# Side chains at the interface of a minibinder and adenylate kinase

An arginine projects from a helix of adenylate kinase from Natronomonas pharaonis, offering a binder both a charged tip to pair with and a long stem to lie against. It belongs to the site addressed here by an 80-residue helical minibinder. All structures and binding effects described below are predicted by computation, not measured.

The target sequence: MSQPKILLLGAPGAGKGTQSSNIVDEYGVDHITTGDALRANKDMETEHGTPREFMEAGELVPDPVVNEIVQAAIDEADGFVLDGYPRNLSQAEYLSDITDVDVVALLDVGRDELVDRLTGRRMDPETGDIYHTEFNMPDDEEVRERLVQRDDDTEETVNERLDVFDENTQPVIDYYEDEGELVRIDGEASPDEVWDDLQAAIDDAL

The starting binder: SARARLYKILEFFYSPEETDRAMAKVERGLEKGESLAEALKAVSGKALRALLKAVGRPVDPDDDEAFARAMAAFLEEIAR

Folding the sequences together gives this model.
């Protein structure tokens, strides 16, 4: 059975990381993120330079460079879950030209839930474990005292980040919906329920 | 490894793009032969200094050398 080609869409806080891990574990596909692809190909010559040139200068890597790097990663994979790309309509159109995908899945989470998830999250720097002030806090007082939060996980800043996501990614969602390729997954369900729905969608497309 | 732990920490605080840029600076220093502590000066900032304070390793806001040494020591400890 050929390995699936999966595009995973979702706002910050929607749970893409967890579900990408589940997809990799279940189907054995490559997890392709823009960041991993750029790091693995940092010295790859493109028409517009190498990723290393932009990253070392402290600049954003331009779309034409990102597109070529993602294409290279896709060409080397047997199947994949693509996470964090496309981020805009131009990238989505490029992707459609270079590969077919079996499933485009959107982890659909309402704004209020995303704000709650992002503003309440904490990390234990010693373990990397992620906690949430409302749902999941450690019992150990020493762990609680060392938890850190992102500076920009305030409600105001989170809403600004979600506005940017909506502006850039809503056209991508519309693009795949218009093509009849998009599956919406209720991302407000528990992680296990989200996985059950996602797995069913992937299996139905194969 | 200490670099893998650094990456996880940066991912928590920064966007994927900011994380990649920060890691590229550290790796450039290591490629030039800098120690991990020397290379870590490139990623000093408010978030990581607050992290060091939270784990009991506070450093003077103006002292990048102290930051770099404390951060390196912390990363090596948690990577064990």

That arginine is the target's R39, which initially meets binder Y7 and D20. Binder helix 2 runs past target M55 and L60, while helices 1, 4 and 5 face a second patch that includes target M123, P125 and R150. Each variant is compared with the working design, the best so far, beginning with the starting binder.

## Y14E and P16E

Would you expect Y14E with P16E to improve, impair or maintain binding? The pair is predicted to impair it.

Binder Y14, in a loop, only grazes target R150, and P16 on helix 2 does the same to target R87. Glutamates might seem natural partners for these arginines, but the variant cannot be placed reliably on the target. The faint original contacts do not explain the loss.

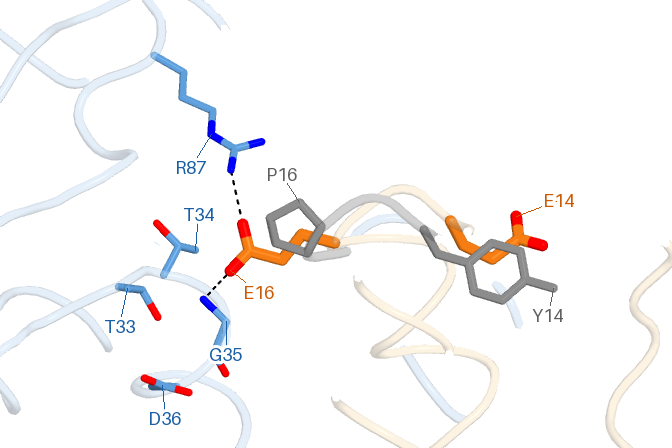
Binder Y14E and P16E with target D36 and R87, showing old side chains in gray, new ones in orange and target residues in blue. Each close-up shows one of several predicted models, with close polar atoms joined by dashes; the discussion ignores those that don't recur across predictions.

## F12M and F13Q

Do F12M and F13Q make the association less stable? Yes, the modelled association is far less stable.

Binder F12 nestles among target R121, R122, M123, I130, V148, Q149 and R150, and its neighbor F13 lies against V148 and R150. No dependable binding arrangement emerges for the variant. Flexible methionine and polar glutamine may be poor replacements for two broad rings, though their effects cannot be separated.

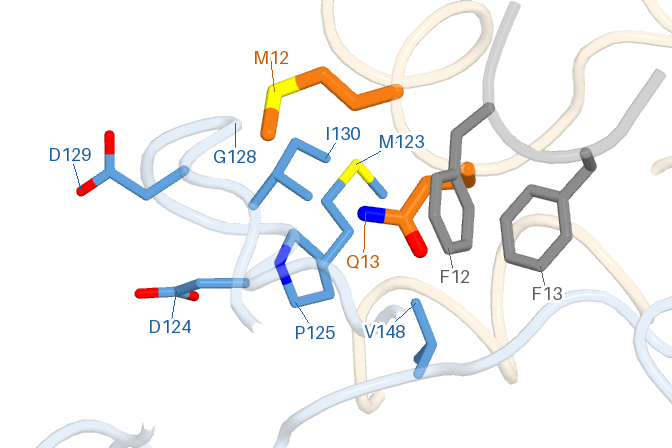
F12M and F13Q laid onto the working design's pose, with target M123, P125, I130 and V148.

## F13R

Is F13R a gain, a loss or a wash? It is a predicted loss.

The ring that rested on target V148 and R150 gives way to a positive charge, and the binder's placement becomes uncertain. This single substitution suggests that position 13 prefers a nonpolar side chain, perhaps also because a second arginine would repel target R150.

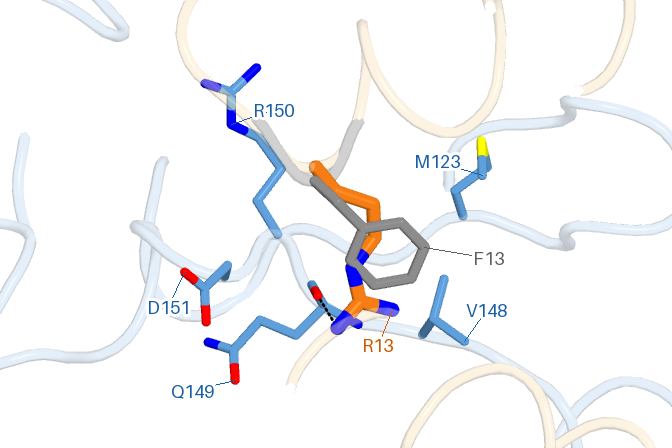
F13R with target M123, V148, R150 and D151.

## Y14I and I78K

Relative to the working design, does the Y14I and I78K variant bind more tightly or more loosely? More loosely, by prediction.

Binder Y14 has little contact to lose, while I78 on helix 5 leans against target E126. Lysine could in principle pair with that glutamate, but the complex is too uncertain to show such a bond. Either substitution could be responsible.

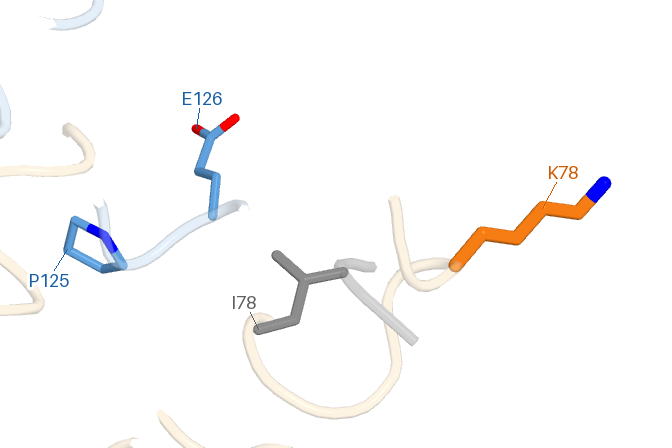
I78K superimposed on the working design's pose, with target P125 and E126.

## L51P and I78D

What is the verdict on L51P with I78D? The computed effect is detrimental.

Binder L51 on helix 4 contacts target P125 and V148, and I78 meets target E126. The variant has no trustworthy pose, so the reasons must be inferred: proline tends to disrupt a helix, and aspartate would bring negative charge toward a glutamate. The starting binder remains the working design.

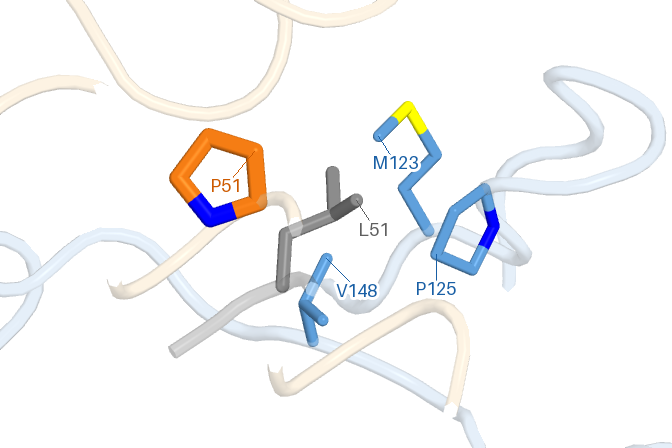
L51P laid onto the working design's pose, with target M123, P125 and V148.

## F13L and D20L

Do you estimate that F13L with D20L improves, impairs or maintains binding? The prediction is that it improves binding.

Binder D20 gives up a salt bridge to target R39, and the leucine replacing it settles against target G35, L38, R39 and M55. Binder L13 only brushes the V148 and R150 region that F13 covered. Elsewhere, the backbone of binder Y14 gains a hydrogen bond to target R150, and binder E27 picks up a salt bridge to R39. Binder Y7 loses its hydrogen bond to R39, and R21 its contact with target E59.

The nonpolar packing at position 20 is a plausible source of the gain, although neither substitution is tested alone. Both are carried forward.

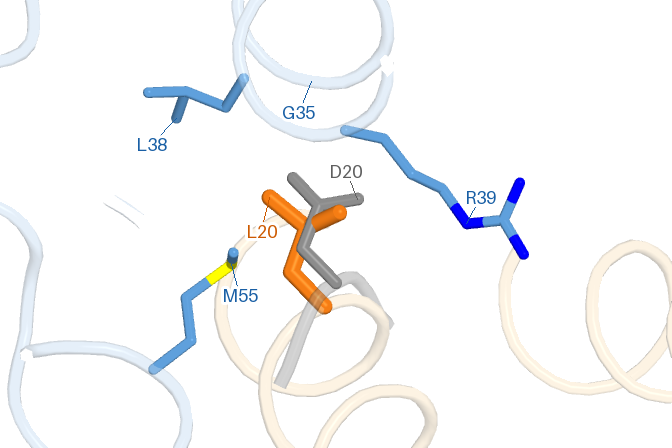
D20L with target G35, L38, R39 and M55.

## A4E and E17Q

Do A4E and E17Q destabilize the complex? No, it is predicted to become more stable.

Binder A4 has no lasting target contact, whereas E4 reaches target R39 to form a salt bridge. On helix 2, Q17 gives up E17's salt bridge to target R87 but stays against target L60, adding contact with V61 and a hydrogen bond to its backbone. Glutamine's amide suits exposed backbone because it can both donate and accept hydrogen bonds. Either change may contribute, and both join the working design.

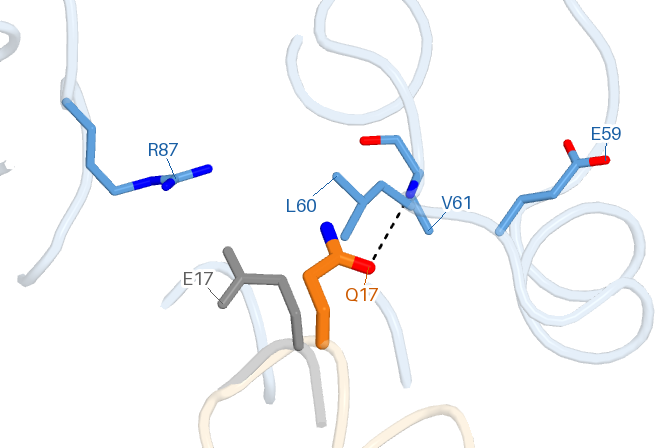
E17Q with target E59, L60, V61 and R87.

## R5K and E27D

As a quick check, is R5K with E27D a gain, a loss or a wash? The model calls it a loss.

Both substitutions preserve charge but shorten reach. Binder R5 hydrogen-bonds to the backbone of target E126, while K5 finds no consistent partner. Binder E27 bridges to target R39 and K42, while D27 retains only K42, and the bridge from binder E4 to R39 disappears too. Side-chain geometry appears to matter as well as charge.

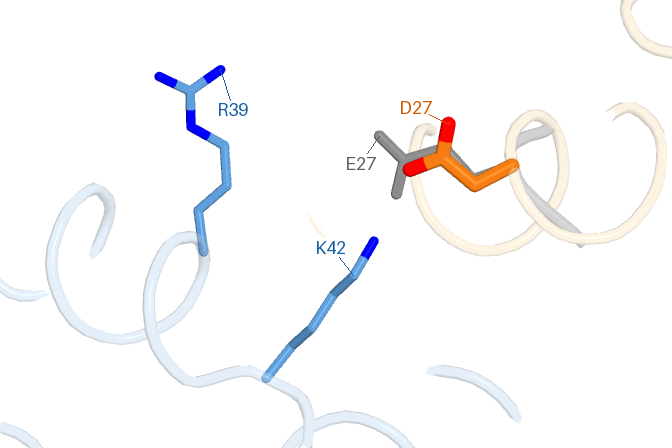
E27D with target R39 and K42.

## E31D and K46F

Is the E31D and K46F variant a tighter or a looser binder than the working design? It is predicted to be much looser.

The salt bridge from binder E31 to target R52 dwindles to a glancing contact with the shorter aspartate. Binder position 46 only skims target D151, whether lysine or phenylalanine. The lost bridge may contribute, as may the loss of positive charge near D151, but these contacts do not fully explain so large a drop.

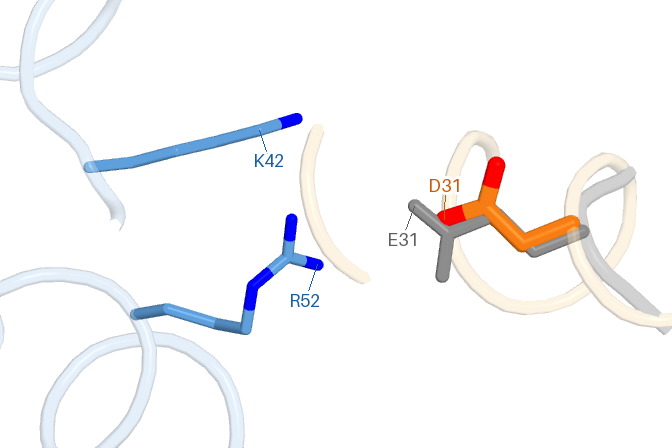
E31D with target K42 and R52.

## A50E

How would you judge A50E? Its predicted effect is neutral.

Neither alanine nor glutamate at this helix 4 position keeps steady contact with the target, so the added charge seems to have little to act on. The working design retains A50.

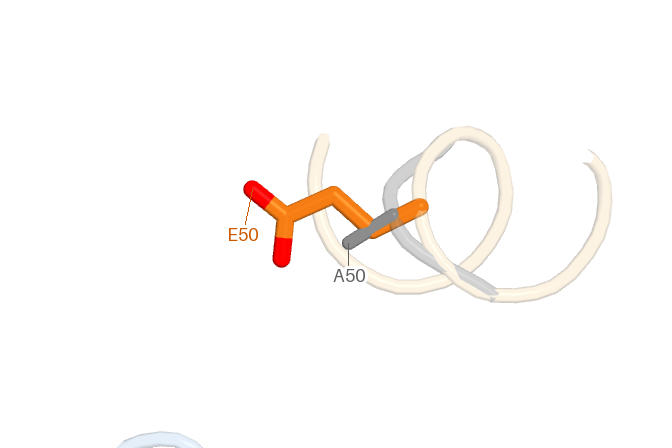
A50E, with no target residue close enough to be drawn.

## F12I and Y14F

Should F12I with Y14F improve, impair or maintain binding? It is expected to impair binding severely.

Binder I12 reaches only target M123, P125 and G128, losing most of F12's contacts, including a backbone hydrogen bond to target R150. Binder position 14 also loses its backbone bond to R150, and F14 lies against target D151 instead.

The whole binder shifts. Its E11 now pairs with target R39 and its L13 meets target M123, but the links from binder E4, R5 and Y7 to target R39, E126 and D36, respectively, are gone. One reading is that a short, branched side chain cannot anchor the binder as the ring does, though Y14F may share the blame.

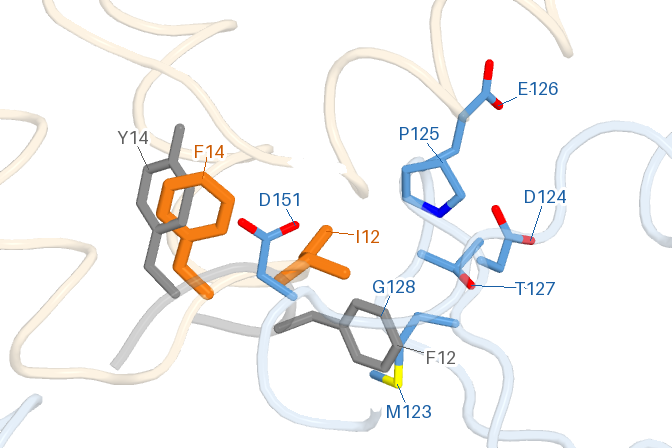
F12I and Y14F with target M123, P125, G128 and D151.

## L51V

Does L51V make the association less stable? No, the computed association becomes more stable.

Binder L51 touches target P125 and V148, whereas V51 keeps only P125. Meanwhile, binder I9 gains contact with target M123. A smaller nonpolar side chain may let the neighboring surfaces settle together, without the threat to the helix that proline poses. L51V enters the working design.

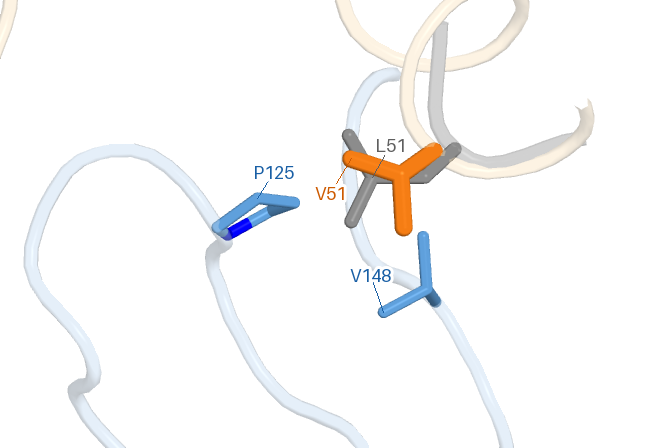
L51V with target P125 and V148.

## F12V and F74P

Gain, loss or wash for F12V with F74P? A large loss is predicted.

Valine offers much less surface than binder F12 to the pocket around target M123 and R150. Proline removes the F74 ring from target P125 and E126 and may distort binder helix 5. Both are plausible causes, but the variant's position is too uncertain to reveal its contacts.

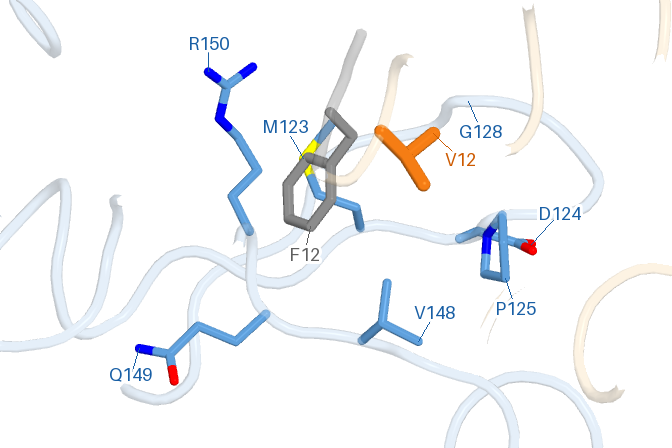
F12V with target M123, P125, V148 and R150.

## F74N and I78H

Compared with the working design, is the F74N and I78H variant tighter or looser? Far looser, according to the model.

Binder F74 and I78 form a nonpolar face against the target loop carrying P125 and E126. With more polar residues at both positions, no convincing bound arrangement appears. Together with the earlier I78K and I78D variants, this suggests that the loop favors nonpolar cover despite its glutamate, although none of these substitutions is isolated.

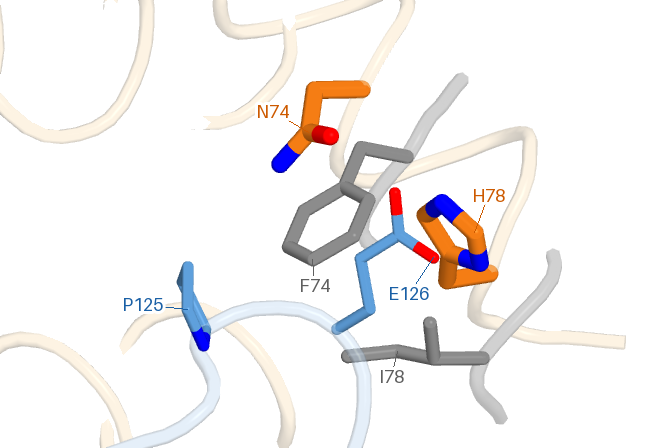
F74N and I78H with target P125 and E126.

## E4K and A50L

What is your verdict on E4K with A50L? The predicted effect is detrimental.

Reversing the charge at binder position 4 removes its salt bridge to target R39. Binder E27 also loses R39, and binder Y7 loses a hydrogen bond to target D36. Binder position 50 merely trades a faint touch on target V148 for one on D151, which makes E4K the likelier cause without proving it.

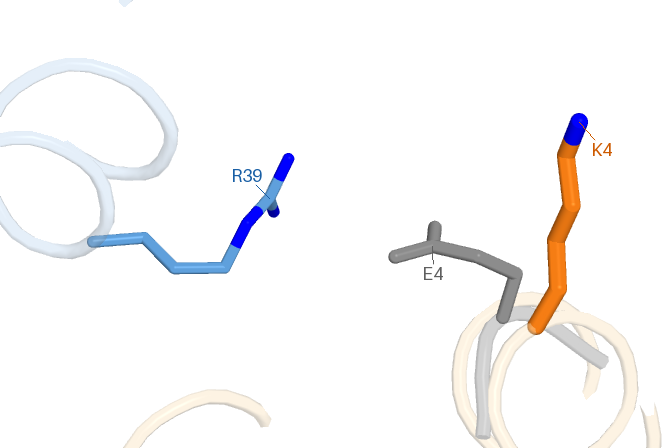
E4K with target R39.

## E4Y and R5M

Would E4Y with R5M improve, impair or maintain binding? It is predicted to impair binding greatly.

Binder Y4 has no stable contact to replace E4's salt bridge with target R39. Binder M5 only grazes target P125 and E126, and its side chain cannot donate the hydrogen bond that R5 makes to the E126 backbone. Helix 1 thus loses a polar link to each target patch, which probably contributes to the drop.

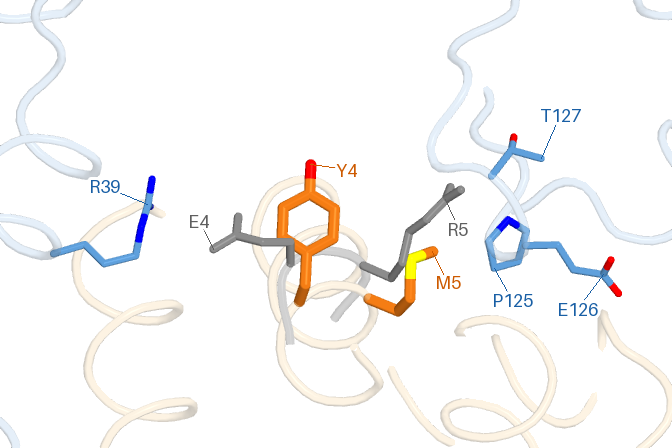
E4Y and R5M with target R39, P125, E126 and T127.

## The final design and what the target wants

The best design is the L51V variant, which also carries A4E, F13L, E17Q and D20L. It is predicted to bind far better than the starting binder, and its interface is modelled with confidence.

Its sequence: SARERLYKILEFLYSPQETLRAMAKVERGLEKGESLAEALKAVSGKALRAVLKAVGRPVDPDDDEAFARAMAAFLEEIAR

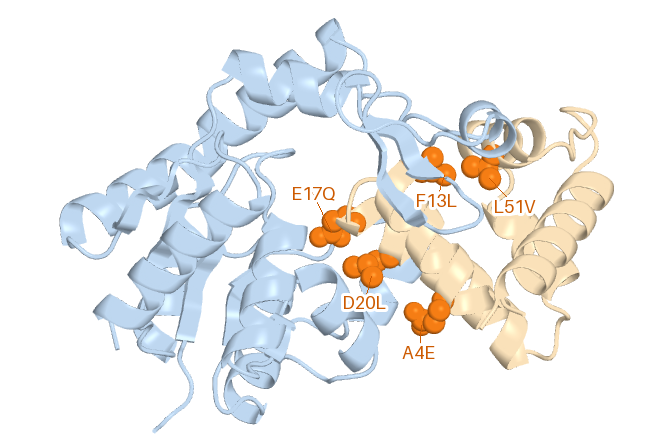
The whole final complex, with the target in pale blue, the binder in pale orange and the side chains that differ from the start as orange spheres.

On the patch around target M123, the predictions favor phenylalanine at binder position 12. Every variant that replaces it fares far worse, although each carries a second substitution. They also favor nonpolar support from binder L13, a compact V51 against target P125, and F74 and I78 over the same target loop, with binder R5 bonding to the backbone of target E126.

Around target R39, the favored arrangement combines packing with charge. Binder L20 lies against target L38, R39 and M55, while binder E4 and E27 pair with the arginine. Along helix 2, binder Q17 bonds to the backbone of target V61, and E27, R28 and E31 pair with target K42, E56 and R52, respectively.

The predictions argue directly against arginine at binder position 13. With the caution due to paired substitutions, they also discourage prolines in helices 4 and 5, polar replacements at 74 and 78, substitutions at 14, removal of the negative charge at 4, and shorter side chains at 5, 27 and 31, even when the charge is preserved.